The target is the CinA C-terminal domain-containing protein of Aliivibrio fischeri.

Target sequence: MLGVPEELIEAFGAVSEPVVCAMVEGALKLSRADIVVAVSGVAGPGGGTAHKPVGTVCLAWGERQGGIRTDTFWFPGDRHAIRTAAITQGLLGVWEWVCKPALA

Starting nanobody, numbered sequentially: QVKLEESGGGLVQAGGSLRLSCAASGSILHIYRMGWFRQAPGKEREFVADISVYVDYEYYADSVKGRFTIYRDNYKNTVYLQMNSLKPEDTAVYYCNARSYIRGRHYWGQGTQVTVSS

Here is the predicted structure of the unmutated complex.
């Protein structure tokens, strides 16, 4: 269990940037991984709301002793399309983290 | 805007104890980790300890492990550093640090002096 506080989920929802950030912290604590990606989203066909419709995905990337960043996406399509897009975006973010360009 | 206010520094004899406090205020919902760095005269600022805002995940520099304890009061948005078995080598200005998941920003307090006499 990643140790994400229930009150954080109650305050912001499971699909939220604070929650995925907490998931990254929990995973870094419990594993030997140097880089972690956490994802939470509404893949459907149900579970969406007006504020967080089907396709809403929050991602967080973190490095052991290197910090955490988050982002929120909306992906079109059915459940499989949404899951595939979320995984792809997670991996692209890891690549950007590892290869951080020097230009401003 | 994030404001960090340190307190609890002072003069103490070797072997003694102090507790530092750092209260965070302002727009702090994006802060996920808080902790302490220190800087002795003529030396670089060095990490001491930090703790997650969200989960029970603390980390300590080797030089303080077993002597210092970091903990957090969620209701007060305050982080504490309990410093036991203090040594003259612990003499430094101690700075509170907060980390944001927005653009990886760090925020710093003004510092509080800790002086350990032999």
């Amino acid at each position: 269990m990643l140790g994400v506080p229930e009150e954080l989920i109650e305050a912001f929802g499971a699909v939220s940037e604070p929650v995925v950030c907490a998931m990254v912290e929990g995973a870094l604590k419990l594993s030997r991984a140097d880089i972690v990606v956490a994802v939470s989203g509404v893949a459907g066909p149900g579970g969406g709301t007006a504020h967080k419709p089907v396709g809403t995905v929050c991602l967080a990337w973190g490095e052991r002793q290197g910090g955490i960043r988050t982002d929120t996406f909306w992906f079109p399509g059915d459940r499989h399309a949404i899951r595939t897009a979320a995984i792809t975006q997670g991996l692209l973010g890891v690549w950007e983290w590892v290869c951080k360009p020097a230009l401003a | 805007q994030v404001k960090l206010e340190e307190s609890g520094g002072g003069l103490v004899q070797a072997g003694g104890s102090l507790r530092l406090s750092c209260a965070a205020s302002g727009s702090i919902l994006h802060i996920y980790r808080m902790g302490w760095f220190r800087q002795a005269p003529g030396k670089e600022r060095e990490f001491v300890a930090d703790i997650s805002v969200y989960v029970d995940y603390e980390y300590y520099a080797d030089s303080v492990k077993g002597r210092f304890t970091i903990y957090r009061d969620n209701y007060k948005n305050t982080v504490y550093l309990q410093m036991n078995s203090l040594k003259p080598e612990d003499t430094a200005v101690y700075y509170c640090n907060a980390r944001s998941y927005i653009r990886g920003r760090h925020y710093w307090g003004q510092g509080t002096q800790v002086t350990v006499s032999s």

All structures and binding changes here are computed, not measured in the lab.

The first trial pairs the binder substitutions Tyr57→Ser and Arg99→Ile. Tyr57, in CDR2, lies against the target's Leu28 and Lys29 and hydrogen-bonds to Arg64, while Arg99, in CDR3, grazes target residues 65–67. Is this variant predicted to improve on the starting design? No, it is a large step backward. No reliable complex emerges. Losing the ring's coverage may matter, but the two effects cannot be separated.

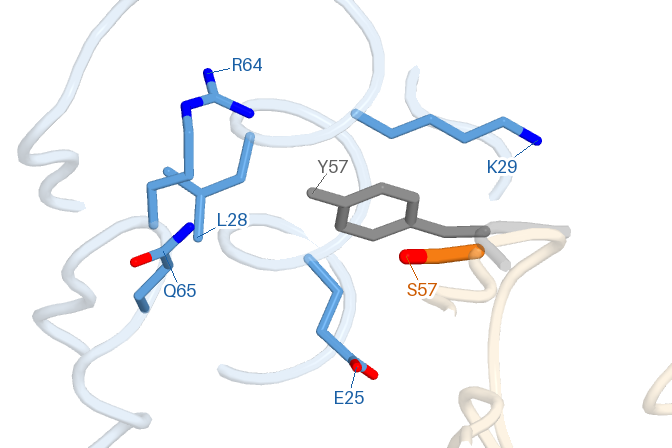
Tyr57→Ser near the target's Leu28, Lys29 and Arg64, with the old side chain gray, the new one orange and target residues blue. The close-ups each come from a single predicted structure, whose polar contacts are dashed; the text counts only contacts that most of the models share.

In CDR3, Tyr101 rests on the target's Pro18, Cys21 and Thr70. Does Tyr101→Phe raise predicted binding? It doesn't; binding is flat. Phenylalanine keeps those contacts and adds Glu17 and a backbone-to-backbone hydrogen bond with Thr70. The hydroxyl seems dispensable, and the starting design remains the running best.

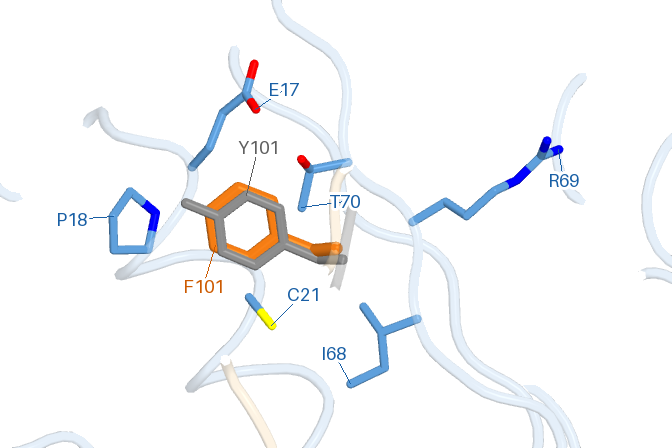
Tyr101→Phe near the target's Glu17, Pro18, Cys21 and Thr70.

Tyr59, in CDR2, leans on the target's Gln65. Does Tyr59→Gln hurt or help predicted binding? It helps, and joins the running best. Glutamine only brushes Arg64 and Gln65, so the contacts do not explain the gain. A flexible polar side chain may suit these polar neighbours.

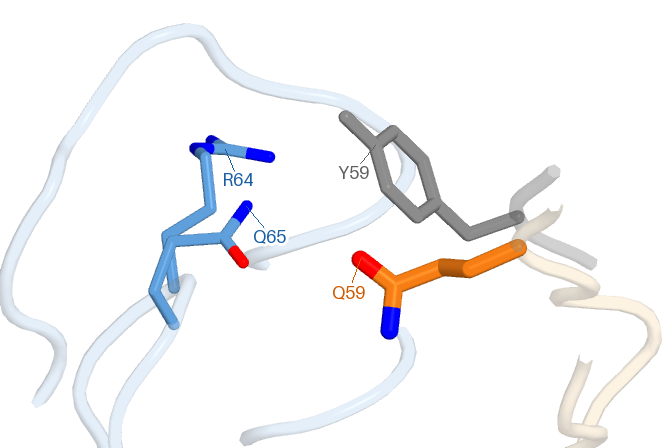
Tyr59→Gln near the target's Arg64 and Gln65.

In the running best, Tyr57 contacts the target's Leu28 and Lys29, while Tyr101 already reaches Glu17, Pro18, Cys21 and Thr70, backbone bond included. What verdict would you give Tyr57→Trp with Tyr101→Phe? Favourable; predicted binding goes up, and both are carried forward. Trp57 extends to Glu25, whereas Phe101 changes no contacts. Since Tyr101→Phe alone was neutral, the broader ring covering more of the target helix at 57 is the likelier cause.

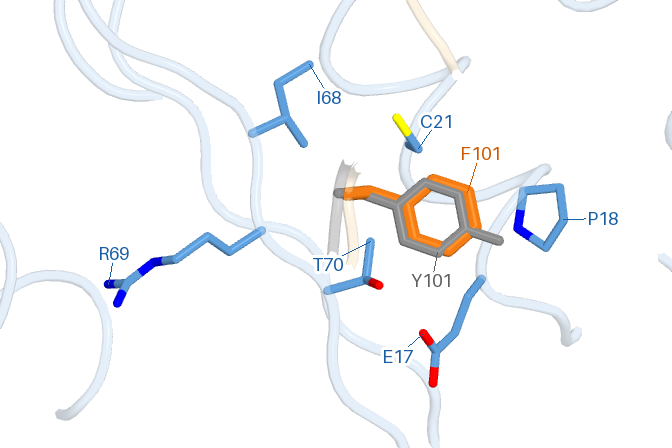
Tyr101→Phe near the target's Glu17, Pro18, Cys21 and Thr70.

Ile28, in CDR1, has no lasting contact with the target. Is Ile28→Thr a predicted improvement or regression? Neither; it performs on par and is not kept. Threonine also stays clear of the target, which probably explains why added polarity matters so little.

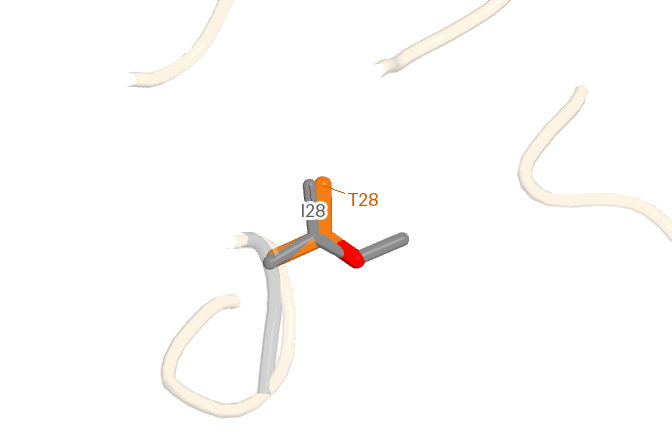
Ile28→Thr, with no target residue close enough to draw.

Tyr32, in CDR1, contacts the target's Cys21, Glu25 and Ile68 and hydrogen-bonds to the Ile68 backbone. Phe101 spans the same helix and strand. Should Tyr32→Glu with Phe101→Gly bind worse than the running best? Yes, it is predicted to be far worse. The variant finds no dependable placement. Both rings disappear and a negative charge is introduced where Glu25 could repel it, so either substitution might be responsible.

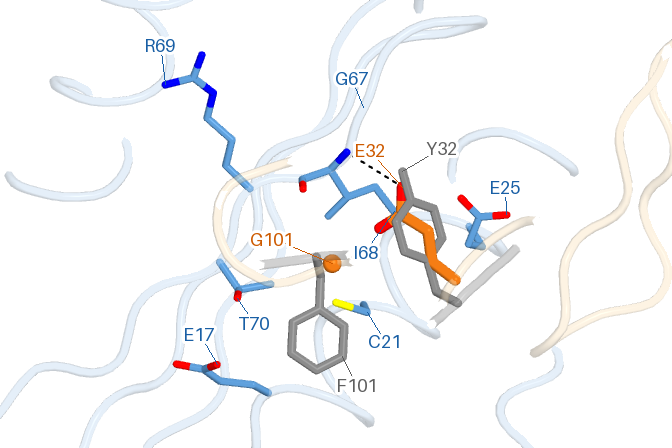
Tyr32→Glu and Phe101→Gly near the target's Cys21, Glu25, Ile68 and Thr70.

Arg33, in CDR1, forms a salt bridge with the target's Glu25, and Phe101 covers Pro18 and Cys21. Is Arg33→Val with Phe101→Asn an improvement? No, predicted binding drops sharply. The binding mode becomes uncertain. Valine cannot pair with a charge and asparagine offers little nonpolar surface, but their shares of the loss are unknown.

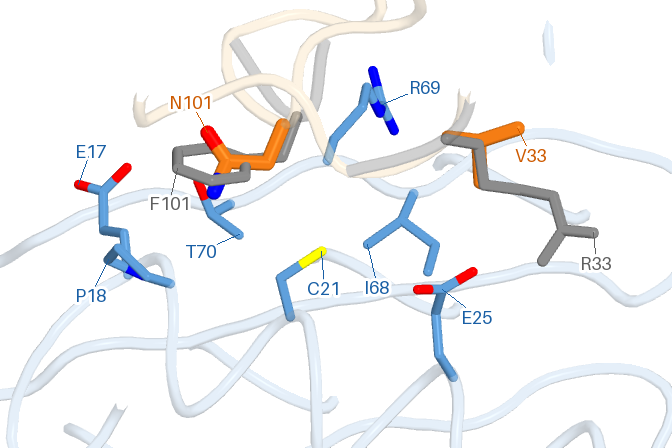
Arg33→Val and Phe101→Asn, overlaid on the earlier design's pose, near the target's Pro18, Cys21, Glu25 and Thr70.

Arg99 skims the target's Gly66 and Gly67, while Phe101 sits between helix and strand. Does Arg99→Ser with Phe101→Tyr raise predicted binding? It doesn't; binding is flat, and the running best stands. Ser99 has no persistent contact, and Tyr101 reproduces the phenylalanine's interactions. The arginine appears to contribute little.

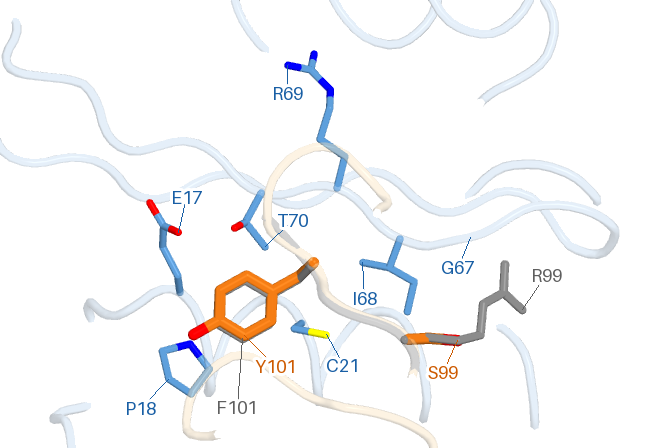
Arg99→Ser and Phe101→Tyr near the target's Pro18, Cys21, Gly67 and Thr70.

Trp57 covers the target's Glu25, Leu28 and Lys29, and Ser100, in CDR3, lightly meets Ile68. Does Trp57→Glu with Ser100→Ile hurt or help? It hurts predicted binding badly. No credible arrangement results. Glutamate may cover Leu28 poorly and repel Glu25, though a bulkier residue at 100 could also disturb CDR3.

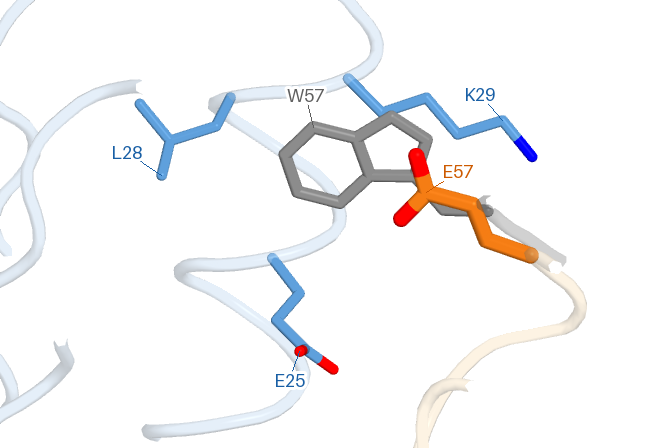
Trp57→Glu near the target's Glu25, Leu28 and Lys29.

Val55, in CDR2, touches the target's Glu25, and Phe101 contacts Glu17, Pro18, Cys21 and Thr70. What is your verdict on Val55→Ala with Phe101→Val? Strongly unfavourable; predicted binding goes down. The complex cannot be modelled with confidence. Both side chains shrink, plausibly leaving gaps, but neither can be singled out.

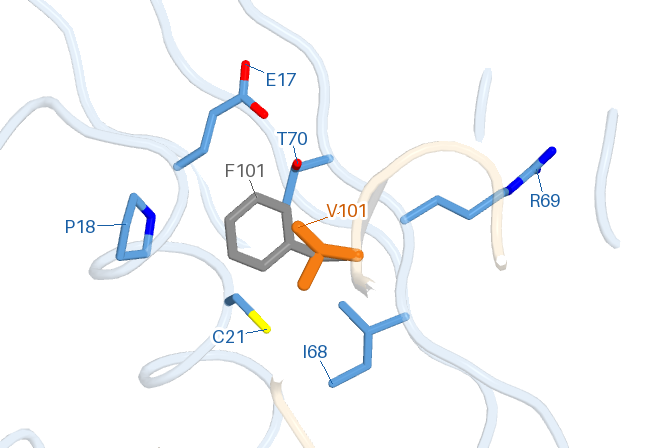
Phe101→Val, overlaid on the earlier design's pose, near the target's Glu17, Pro18, Cys21 and Thr70.

The next trial changes only the valine beside the target's Glu25. Is Val55→Ile a predicted improvement or regression? An improvement, and it enters the running best. Isoleucine has the same partner, so no new contact explains the gain. Its extra carbon may fit more snugly along the hydrocarbon stretch of the glutamate.

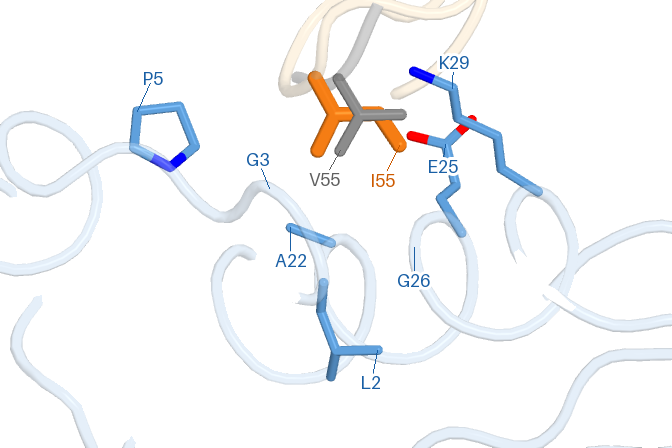
Val55→Ile near the target's Ala22, Glu25, Gly26 and Lys29.

Tyr54, in CDR2, nestles against the target's Leu8, Pro18, Cys21 and Ala22. Should Tyr54→Phe bind worse than the running best? No, it is predicted to bind about the same, and tyrosine stays. Phenylalanine retains all these contacts, suggesting that this nonpolar patch relies on the ring rather than the hydroxyl.

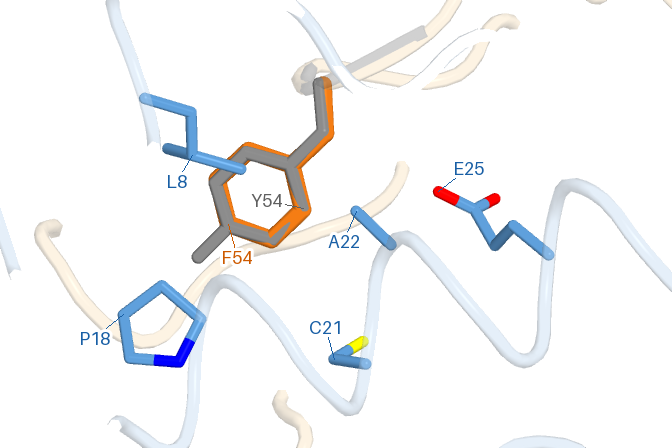
Tyr54→Phe near the target's Leu8, Pro18, Cys21 and Ala22.

Phe101 contacts the target's Glu17, Pro18, Cys21 and Thr70, with a backbone bond to the last. Is Phe101→Ile an improvement? No, it is a large predicted step backward. Isoleucine loses Pro18 and the backbone bond. Elsewhere, the binder's Leu29 leaves the target's Phe12, while Ile55 gains Ala22. Hydrophobicity alone seems insufficient: a branched side chain probably cannot seat the loop as a flat ring does.

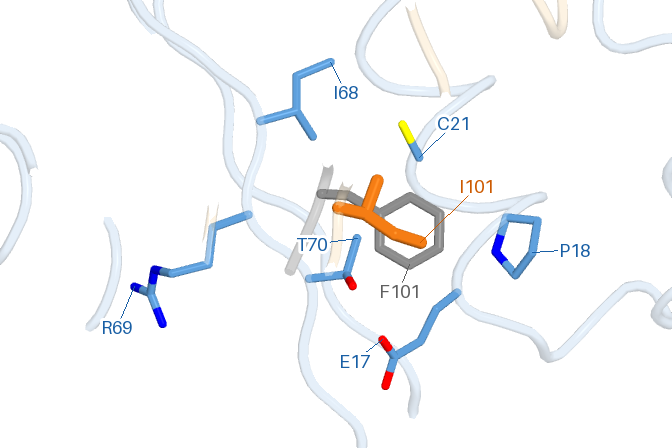
Phe101→Ile near the target's Glu17, Pro18, Cys21 and Thr70.

From that same set of phenylalanine contacts, does Phe101→Trp raise predicted binding? It doesn't; it lowers it, though less severely than isoleucine. Tryptophan preserves the contacts and the backbone bond, so these leave the decline unexplained. Its double ring may fit less comfortably than that of phenylalanine or tyrosine.

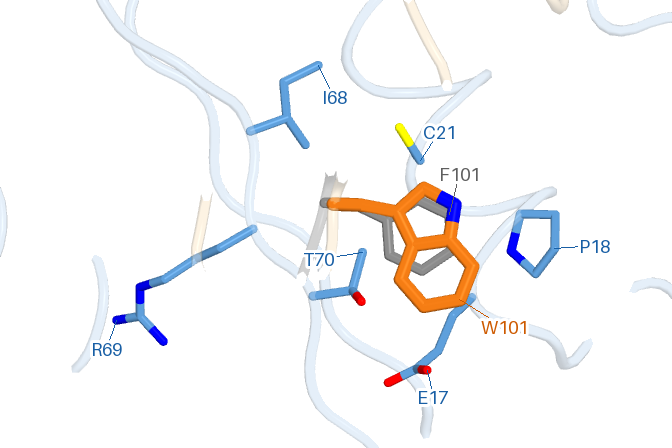
Phe101→Trp near the target's Glu17, Pro18, Cys21 and Thr70.

Ile102, in CDR3, makes no consistent target contact. Does Ile102→Val hurt or help predicted binding? Neither, and it is not adopted. Valine is equally uninvolved, so trimming a carbon here probably leaves the interface alone.

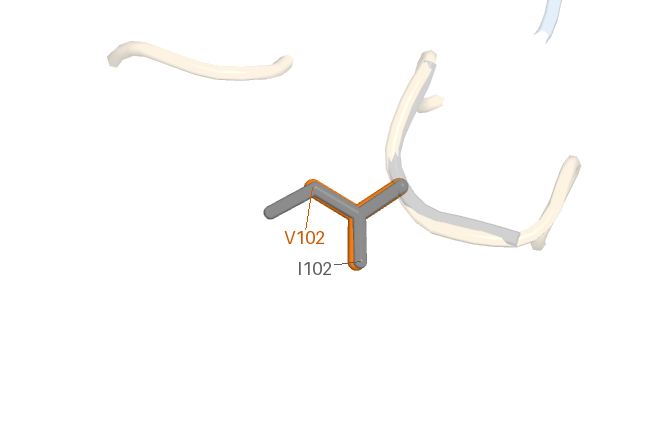
Ile102→Val, with no target residue close enough to draw.

Ile28 lies off the interface, while Tyr54 meets the target's Leu8, Pro18, Cys21 and Ala22. What verdict would you give Ile28→Thr with Tyr54→Phe? Neutral; predicted binding is flat, and neither is kept. Thr28 remains out of contact, Phe54 holds the same patch, and Ile55 picks up Ala22. Two individually neutral substitutions appear to offer nothing more together.

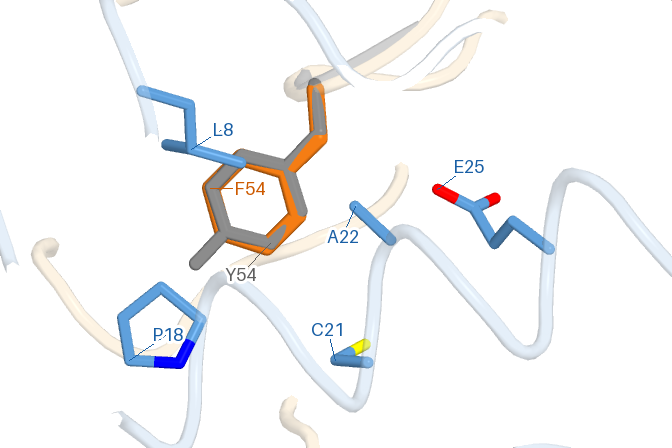
Tyr54→Phe near the target's Leu8, Pro18, Cys21 and Ala22.

The best design overall carries Val55→Ile, Tyr57→Trp, Tyr59→Gln and Tyr101→Phe. It is predicted to bind far better than the start, with a confidently modelled interface.

Final sequence: QVKLEESGGGLVQAGGSLRLSCAASGSILHIYRMGWFRQAPGKEREFVADISVYIDWEQYADSVKGRFTIYRDNYKNTVYLQMNSLKPEDTAVYYCNARSFIRGRHYWGQGTQVTVSS

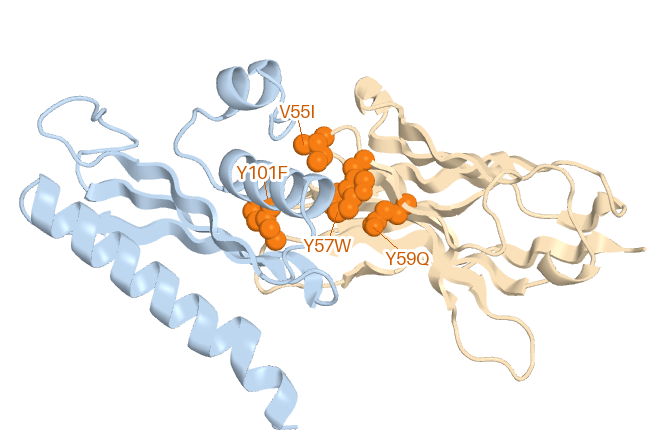
The final complex, with the target pale blue, the binder pale orange and side chains that differ from the start as orange spheres.

The predictions favour a binder that covers the target's helical face from Glu17 to Lys29 and the nearby strand at Ile68 and Thr70. The clearest preference is at binder position 101: phenylalanine or tyrosine over Pro18 and Cys21, with a backbone bond to Thr70. Either ring also suits position 54. Isoleucine is favoured at 55, glutamine at 59, and probably tryptophan at 57, across Glu25, Leu28 and Lys29.

In the modelled complex, the binder's Arg33 and Ser52 give the target's Glu25 a salt bridge and a hydrogen bond. Binder Tyr32 bonds to the Ile68 backbone, the backbone of binder Asp56 bonds to Lys29, and binder Leu29 meets Phe12. These look worth preserving, although none was tested alone. Binder positions 28, 99 and 102 tolerate threonine, serine and valine respectively, without predicted gain.

The predictions argue against isoleucine or tryptophan at 101. They also caution against small or acidic replacements for the rings at 32, 57 and 101, and against removing Arg33, though that evidence comes only from paired substitutions.